Student: What part of the target does this binder cover? The target is the integrase from Peptostreptococcaceae, possibly a single domain of it, and the binder is a 63-residue minibinder. Here are the two sequences.
Target: MNAFIRKRNKNYVVYLEFEDEKTGKRKQKNMGTFDKKREASKRLNEVKESLYNDGFLVPSEITVSEFLLDFLNKYSENISLATYNNYVSICKNYINPSIGKYKIQDLHPVHIQNYIDKLSYKLNPQSIKIHINILKLAIKRAYRLKLIKENVMDSIKAPRYKNLKMRFMIENK
Starting binder, our first parent sequence: MPEEEMTPEQREKKRIREAAIRLQLLMDYFTDHYREHPGLMTERARRMYERWKKDYNELMAML

This is the structural model for those sequences.
């Protein structure tokens, strides 16, 4: 990523140049337009400082669906083929159909908690913990790659036997 | 099953086959997803698939 000032008529514009992960093409984003060069220089320094401090996220159009595919490709060598097949199956049949359309940067803890809560009516707690672990691994990677600002999995609660109580009520004693 | 009776050549071919199976699983997932959602495929996604296909073919040529 690179930041610079360009003069446009009477104005000074701060641009951020980056590669669009969706298309692979270079894009520029206007980070501020100023009529005084001093103000534009101040803004440029703020943008550069954000890049230096590891806190800056470039807006990303990558979906959870696309990220899971990249994750599965890169997460393979220390697990058995049977485990890998299970991870692919869970991503394909459960995670992706539920939350795959969200952009990774728009993913909130509530989306993940709702996914987990819905699974609690279908799967036992041990099976759901496998789904949580896959999500933890994938989201930790997204956080390390600066695609998200926060590790959204930090607040996610694993299911407990309270869902046995709900299942019992549904089965009509 | 223990594989202590495999030759070094047989062990290498097993590694190559398993790597190819992992790519096949991933390519099948990709194909199923974008068959159902063709408008969602990005250039990034297409490049990922083309790399996997190339890697798969190279692995199969080693067998």
């Amino acid at each position: 990523m690179n930041a610079f000032i360009r003069k446009r008529n009477k104005n000074y514009v701060v641009y951020l140049e980056f590669e669009d992960e969706k298309t692979g093409k270079r894009k520029q984003k206007n980070m501020g337009t100023f009529d005084k060069k001093r103000e534009a220089s101040k803004r440029l320094n703020e943008v550069k400082e954000s890049l230096y401090n590891d806190g800056f996220l470039v807006p990303s159009e990558i979906t959870v669906s696309e990220f899971l595919l990249d994750f599965l490709n890169k997460y393979s060598e220390n697990i058995s083929l049977a485990t890998y097949n299970n991870y692919v199956s869970i991503c394909k049949n459960y995670i992706n159909p539920s939350i795959g359309k969200y952009k990774i940067q728009d993913l909130h803890p509530v989306h993940i908690q709702n996914y987990i809560d819905k699974l609690s009516y279908k799967l036992n707690p041990q099976s759901i913990k496998i789904h949580i672990n896959i999500l933890k691994l994938a989201i930790k990677r997204a956080y390390r790659l600066k695609l998200i600002k926060e590790n959204v999995m930090d607040s996610i609660k694993a299911p407990r036997y309270k869902n046995l109580k709900m299942r019992f009520m549904i089965e009509n004693k | 099953m223990p594989e202590e009776e495999m030759t070094p050549e047989q062990r290498e071919k097993k590694r190559i086959r398993e790597a190819a199976i992992r790519l096949q699983l991933l390519m099948d997932y990709f194909t199923d997803h974008y068959r159902e959602h063709p408008g969602l495929m990005t250039e990034r996604a297409r490049r990922m698939y083309e790399r996997w296909k190339k890697d798969y073919n190279e692995l199969m040529a080693m067998l």

Tutor: It covers a mostly helical face of the target. Greasy residues L69, L72, L81 and V88 line it, Y84, N73 and N85 sit among them, K92 adds positive charge at one end, and E66 adds negative charge near the loop residues P59 and I62. The binder's first helix lies along L81, Y84, L72 and L69, using I21, R22, L25, L26 and Y29, while D32 pairs with K92. Its second helix brings R44 to E66 and I62, and W52 to L69 and N73. Keep in mind that both the complexes and the binding outcomes we discuss come from computer models, not from experiments.

Student: Take the first step: I21F, R22Y, L23D and E43I together. Predict the outcome on complex formation with the target.

Tutor: Complex formation is predicted to be disfavoured, so the parent sequence stays. The binder shifts: F21 leaves L81 for L69 and N73, and Y22 trades L81, Y84 and the backbone of S76 and I79 for L69, V88, K92 and a hydrogen bond to N96. D23 loses a slight touch on N73, and position 43 has no steady contact either way. Elsewhere, H33 loses its bond to N96, R44 its packing on I62, and M48 its packing on D70. Perhaps the new aromatic contacts don't repay those losses, but four mutations together can't be separated.

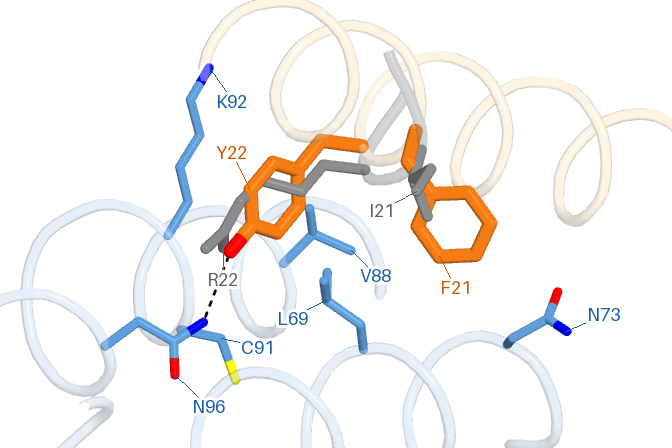
Close-up of R22Y and I21F, with old side chains gray, new ones orange, and target residues L69, N73, V88, C91, K92 and N96 blue. Throughout, dashed lines are the polar contacts of just the one model drawn; the text counts only contacts that most of the models share.

Student: Now F30S alone, in the first helix. Does it reduce the binder's affinity for the target?

Tutor: No, the prediction leaves it about as it was, and the parent sequence is kept. F30 packs on L69, and the much smaller S30 still does. H33 loses a hydrogen bond to S65 and T42 its packing on E66, apparently at little cost. The phenyl ring was probably contributing little here.

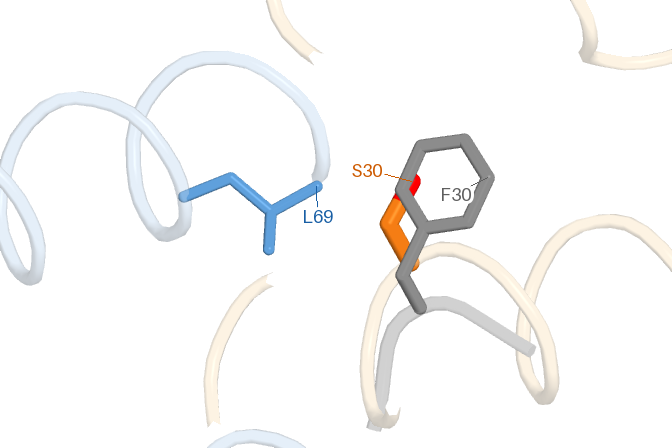
Close-up of F30S beside target residue L69.

Student: E43N is next, in the second helix. Could it weaken the interaction with the target?

Tutor: Yes, it likely weakens it, and by a large margin in the predictions. The mutation is not carried forward. Neither E43 nor N43 holds a steady contact with the target, yet the binder shifts, L26 loses L72 and T42 loses E66. The contacts show what changed, but not why this position should matter so much.

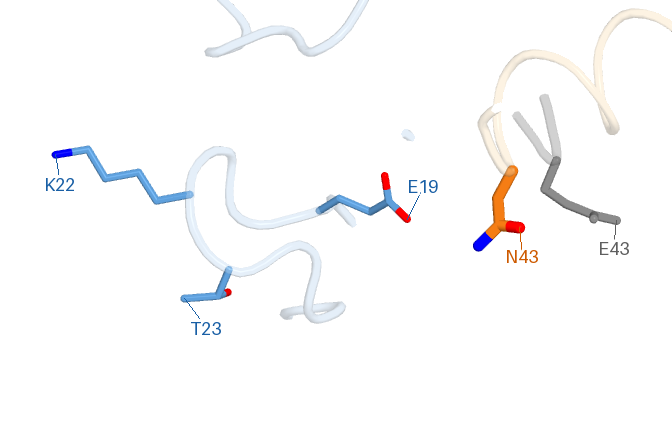
Close-up of E43N with target residues E19, K22 and T23.

Student: What about I21F, R22L, L25H and E43Y together? Does that make this binder stickier to the target?

Tutor: No, it is predicted to be far less sticky, so we stay with the parent sequence. The model can't place this variant reliably, which leaves no new contacts to interpret. In the parent, I21 packs on L81, R22 bonds to the backbone of S76 and I79, and L25 packs on Y84 and N85. Putting the more polar histidine at 25 may hurt that packing, though the step doesn't isolate it.

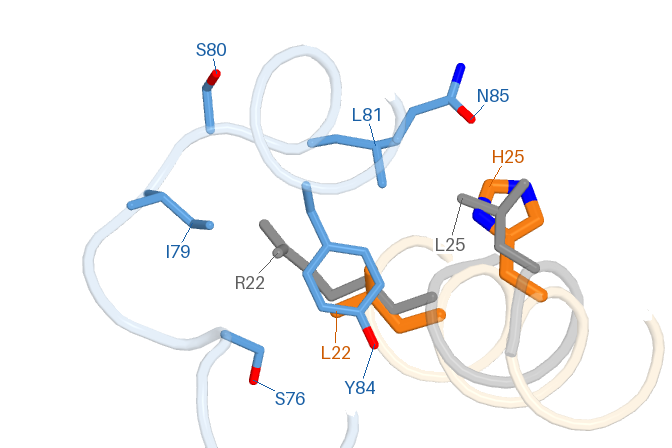
Close-up of R22L and L25H, laid onto the earlier design's pose, with target residues S76, I79, S80, L81, Y84 and N85.

Student: Next come I21Q, F30S, L40E and R44W. Does this variant outperform the parent sequence at binding?

Tutor: Yes, it is predicted to outperform it, and all four mutations carry forward. R44 packed on I62 and formed a salt bridge with E66; W44 gives up that charge pair but packs on P59, I62, E66 and D70. Q21 still packs on L81, S30 only grazes L69, and E40 swaps packing on K101 for a slight touch on E66. L25 also reaches V88, while M48 loses D70. The broad aromatic surface of W44 is a plausible source of the gain, but the four arrived together.

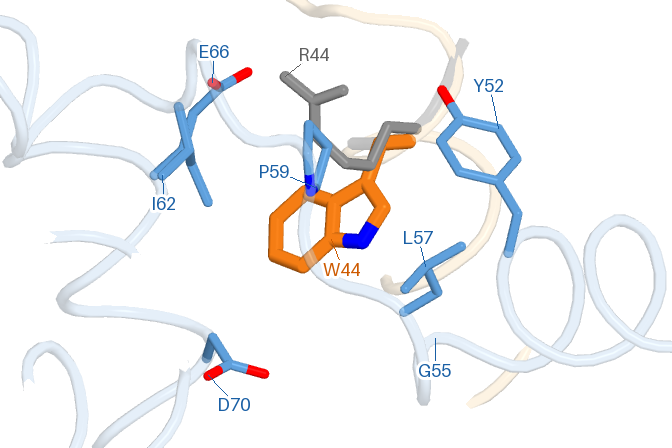
Close-up of R44W with target residues Y52, G55, L57, P59, I62, E66 and D70.

Student: From that new parent sequence, try R35K, E36K, E40L and W44R. Predict the outcome on complex formation.

Tutor: It is predicted to be disfavoured, and the parent sequence holds. Positions 35 and 36 have no steady target contact before or after, and L40 loses the touch on E66. R44 keeps only I62 of the four residues W44 packed on. M48 regains D70, but D32 loses its salt bridge with K92. Losing the tryptophan's surface may be part of the cost, though this step can't assign it.

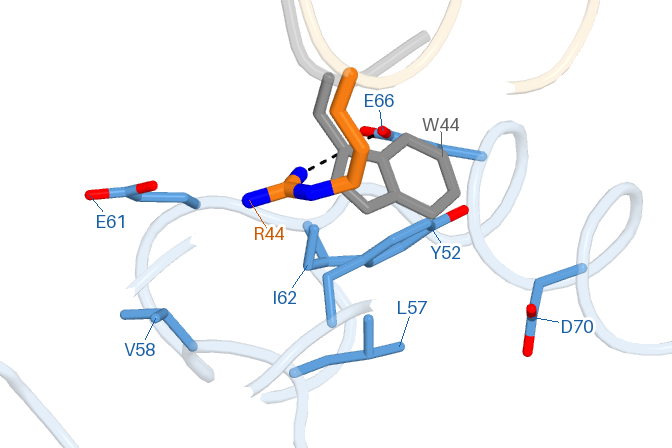
Close-up of W44R with target residues Y52, L57, V58, E61, I62, E66 and D70.

Student: E18S is a single mutation near the start of the first helix. Does it reduce the binder's affinity?

Tutor: Yes, it is predicted to reduce it, so E18 remains. E18 packs on L81, and S18 hardly reaches it, probably because serine is shorter. W44 also moves, leaving P59 and I62 for L57 and L69, while Y29 gains packing on N96.

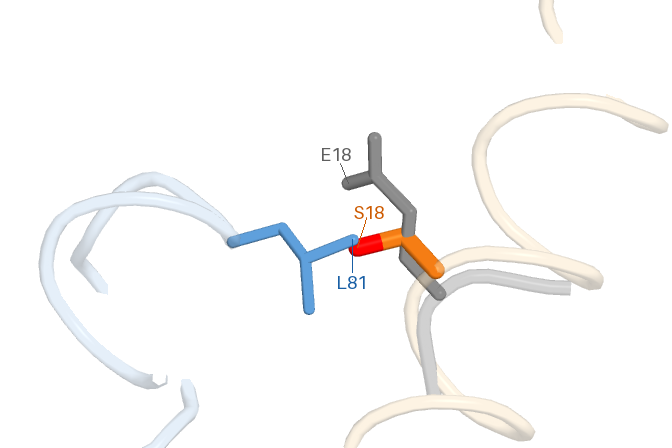
Close-up of E18S beside target residue L81.

Student: In the second helix, M48F puts in an aromatic ring. Could it weaken the interaction?

Tutor: Unlikely; it is predicted to stay similar, and M48 is kept. M48 only brushes N73, whereas F48 packs on Y52, I62, E66 and D70. But the binder shifts, and although L26 gains L69 and Y84, it loses L72, and Y29 loses L72 and V88. The new aromatic contacts may simply be offset by those losses.

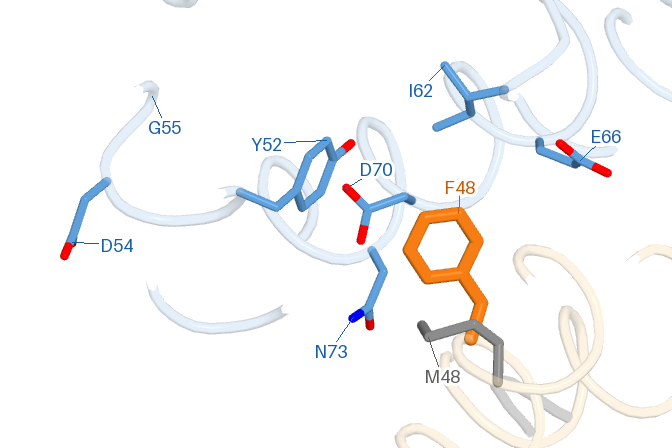
Close-up of M48F with target residues Y52, D54, G55, I62, E66, D70 and N73.

Student: How about E18D, L26A, R47V and R51Y? Does that set make the binder stickier?

Tutor: No, the prediction is much less sticky, and none of the four is adopted. D18 still packs on L81. L26 packs on L72 and N73, but A26 only grazes L69, N73 and Y84. V47 barely meets the target's M1, and Y51 gives up a salt bridge with D54 to pack on K48 and Y52. The binder shifts, costing L25 and Y29 their packing on V88. The small alanine may leave the greasy patch poorly filled, but it isn't tested alone here.

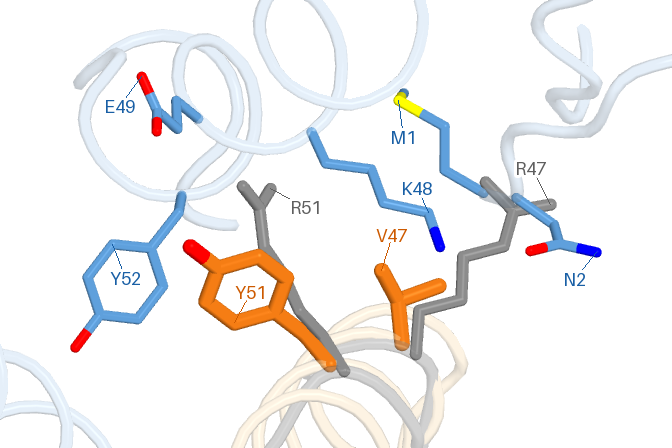
Close-up of R51Y and R47V with target residues M1, N2, K48, E49 and Y52.

Student: Then Q21I, R22K, L25D and W44R. Does this variant outperform the parent sequence?

Tutor: No, it is predicted to underperform badly, and the parent sequence stands. I21 still packs on L81. K22 bonds to the backbone of S76 and I79, and R44 forms salt bridges with E49 and E66 while keeping P59 and I62. Against that, D25 barely touches Y84 and N85, where L25 packed on both and on V88. L26 and Y29 also lose L72. A charged aspartate on this largely greasy patch is a likely problem, though not a proven one.

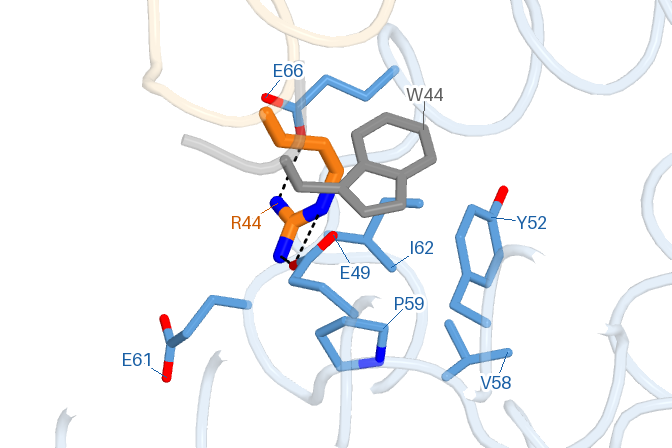
Close-up of W44R with target residues E49, Y52, V58, P59, E61, I62 and E66.

Student: R22I by itself removes a charge from the first helix. Predict the outcome on complex formation.

Tutor: Complex formation is predicted to be essentially unaffected, and R22 stays for now. I22 still packs on Y84 but loses the hydrogen bond to the backbone of I79. Y29 gains hydrogen bonds to N96 and the backbone of S65, but loses V88 and C91. Those gains may balance the losses.

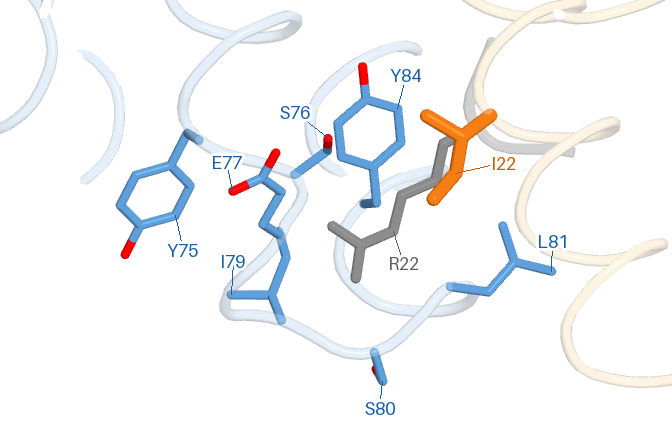
Close-up of R22I with target residues Y75, S76, E77, I79, S80, L81 and Y84.

Student: E18R, L23I, L26V and D32E come together. Do they reduce the binder's affinity?

Tutor: Yes, sharply, according to the prediction, so the parent sequence is unchanged. R18 scarcely touches L81, I23 brushes N73 as L23 did, and V26 packs on L69 and N73 but loses L72. E32 keeps the salt bridge with K92 but not the packing. R47 gains a salt bridge with E49, while Y29 loses L72, V88 and C91. Smaller greasy bulk at 26 could contribute; the combination hides its share.

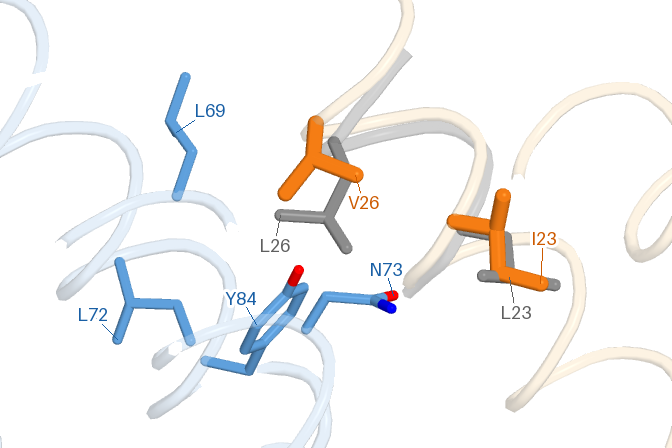
Close-up of L26V and L23I with target residues L69, L72, N73 and Y84.

Student: Now R22K on its own, one positive side chain for another. Could it weaken the interaction?

Tutor: Unlikely; it should strengthen it, by prediction, and K22 joins the parent sequence. R22 bonds to the backbone of I79 and packs on Y84. K22 bonds to the backbone of both S76 and I79, and packs on S76, L81 and Y84. L26 gains L69, while L25 loses V88. The fuller set of polar and packing contacts at 22 probably helps.

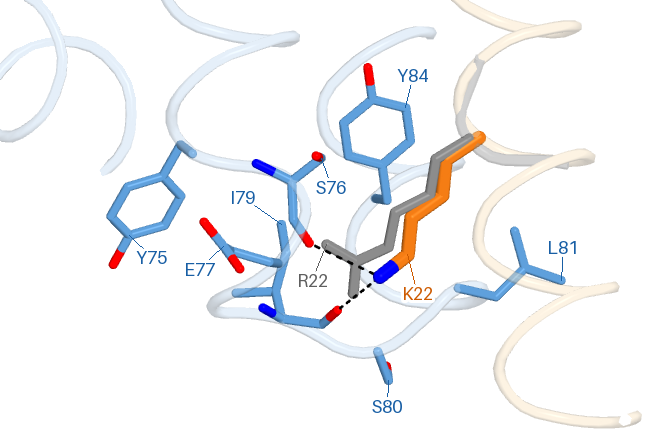
Close-up of R22K with target residues Y75, S76, E77, I79, S80, L81 and Y84.

Student: With K22 in place, does R51D make this binder stickier?

Tutor: No, it is predicted to be about equally sticky, and R51 stays. R51 only grazes N53, and D51 has no steady contact. Reversing the charge probably matters little because the side chain does so little at the interface.

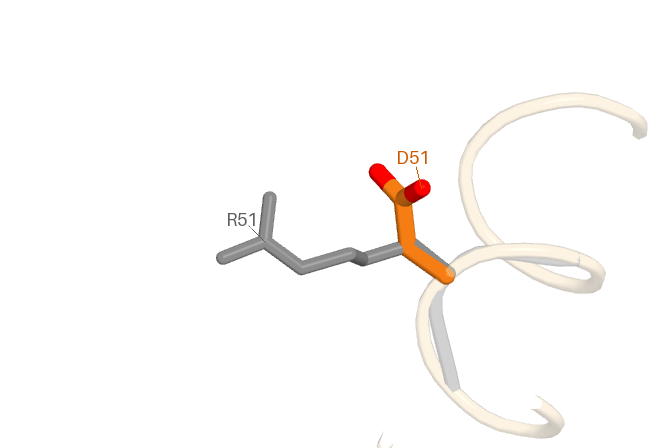
Close-up of R51D, with no target residue near enough to be drawn.

Student: K22F puts an aromatic at that first-helix position. Does the variant outperform the parent sequence?

Tutor: No, it is predicted to underperform by a wide margin, and K22 is retained. F22 packs on S76, S80, L81 and Y84, but the hydrogen bonds to the backbone of S76 and I79 disappear. E18 also loses L81. The missing bonds can't be the whole story, since R22I lost one without a predicted penalty; the contacts leave the size of this drop unexplained.

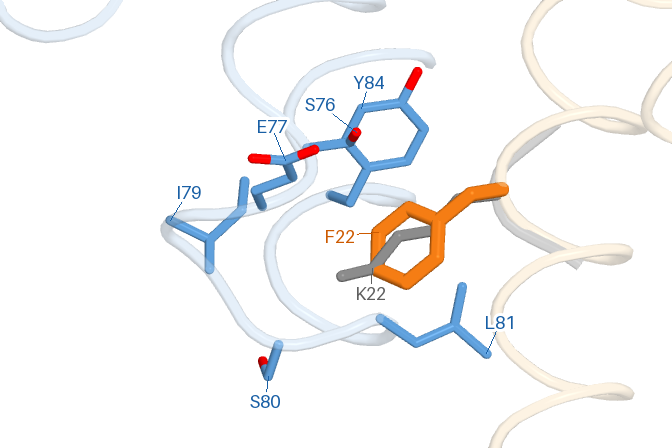
Close-up of K22F with target residues S76, E77, I79, S80, L81 and Y84.

Student: Next, E18F, K22E, L23N and Y29D. Predict the outcome on complex formation.

Tutor: It is predicted to be strongly disfavoured, leaving the parent sequence as it was. The model gives no dependable placement, so only the old contacts can be read. Y29 packs on L69, L72, V88, C91 and K92 and bonds to the backbone of C91; E18 packs on L81, and K22 holds S76 and I79. Replacing the large aromatic Y29 with a small charged residue is a likely source of harm, but it has three companions.

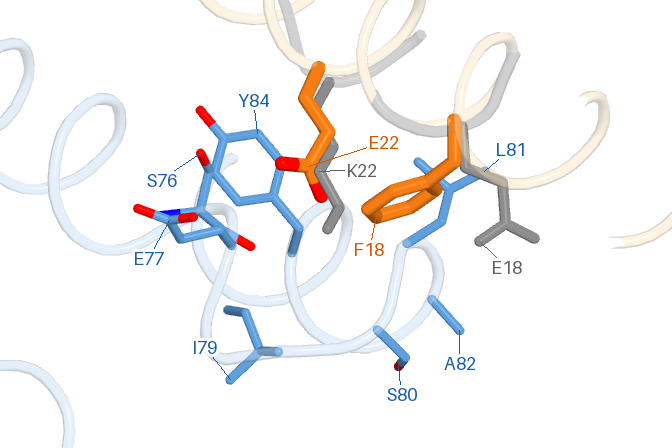
Close-up of K22E and E18F, laid onto the earlier design's pose, with target residues S76, E77, I79, S80, L81, A82 and Y84.

Student: And K22E, L25F, D32E and R47L? Do they reduce the binder's affinity?

Tutor: Yes, the predicted reduction is large, and none is taken up. Again the variant has no trustworthy pose. In the parent, L25 packs on Y84 and N85, D32 pairs with K92, and R47 forms a salt bridge with E49. Uncharged L47 can't form that last pair, which may contribute, but the blame can't be divided among the four.

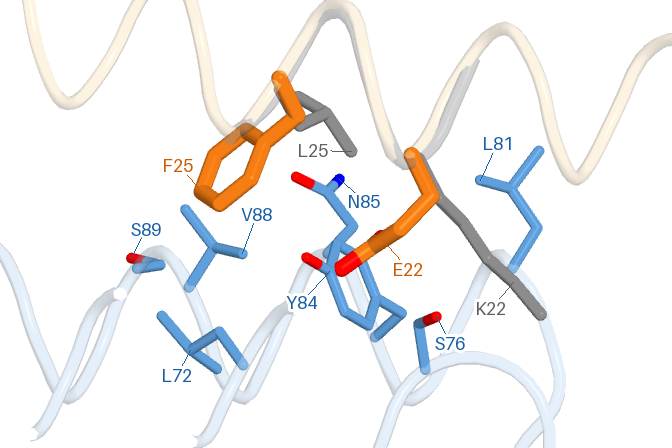
Close-up of K22E and L25F, laid onto the earlier design's pose, with target residues L72, S76, L81, Y84, N85, V88 and S89.

Student: L26A now appears alone. Could it weaken the interaction?

Tutor: Yes, it likely weakens it severely, so L26 is kept. L26 packs on L69, L72 and N73; A26 merely grazes L69, N73 and Y84. New hydrogen bonds from Y29 to N96, Y34 to E66 and R51 to the backbone of D54 don't rescue the prediction. Here the effect belongs to one mutation, and lost greasy bulk is the simplest reading.

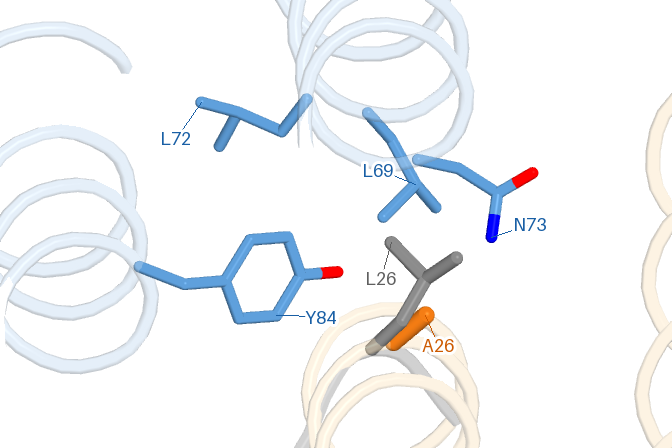
Close-up of L26A with target residues L69, L72, N73 and Y84.

Student: Y34I sits further along the first helix. Does it make the binder stickier?

Tutor: No, it is predicted to be far less sticky, and Y34 remains. Y34 only brushes E66 and L69, and I34 has no steady contact. Y29 loses its bond to the backbone of C91 and H33 its bond to N96, though W52 gains one to N73. Such slight direct contact doesn't account for so large a drop.

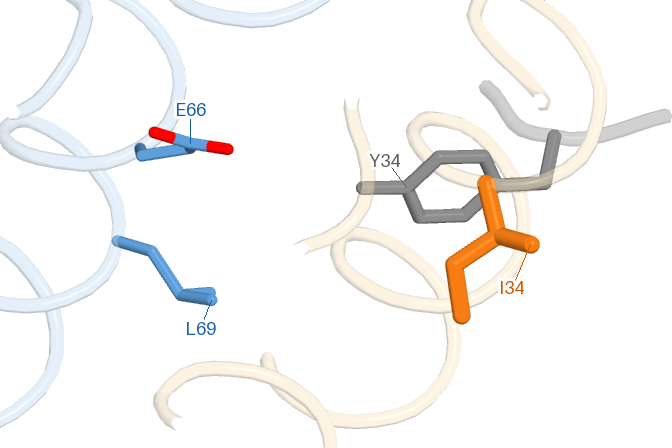
Close-up of Y34I with target residues E66 and L69.

Student: So which sequence ends up as the best?

Tutor: The one carrying I21Q, R22K, F30S, L40E and R44W, which is predicted to bind far better than the starting design.
Final binder: MPEEEMTPEQREKKRIREAAQKLQLLMDYSTDHYREHPGEMTEWARRMYERWKKDYNELMAML

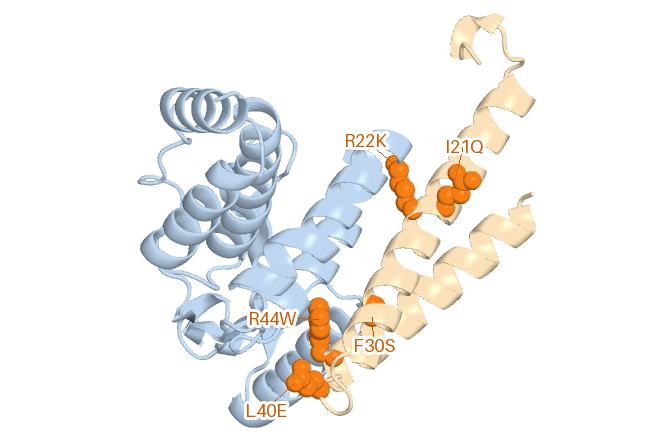
The whole final complex, target pale blue and binder pale orange, with side chains that differ from the start as orange spheres.

Student: What does this target want from a binder, then?

Tutor: The predictions favor a first helix that presents greasy bulk to L69, L72 and Y84. L26 has the clearest case, because trimming it to alanine alone is costly. L25 and Y29 look important too, but their replacements were only tried in combinations. At 22, lysine is favored: isoleucine merely matched arginine, while phenylalanine did much worse than lysine. Glutamate there appeared only in failing sets. Keep E18 against L81, since serine alone is unfavorable.

Near P59, I62 and E66, a broad aromatic at 44 seems to suit the surface, though W44 was never tested by itself. Acidic D32 facing K92 and basic R47 facing E49 match the target's charges, again without isolated tests. Position 30 tolerates serine, 48 tolerates phenylalanine and 51 tolerates aspartate, each with little predicted change.

Avoid shrinking L26 or putting an acidic residue at 25 on the greasy patch, the latter with the doubt of a combined test. And don't treat residues with few contacts as free to change: E43N and Y34I are both predicted to be very costly, for reasons the contacts don't reveal.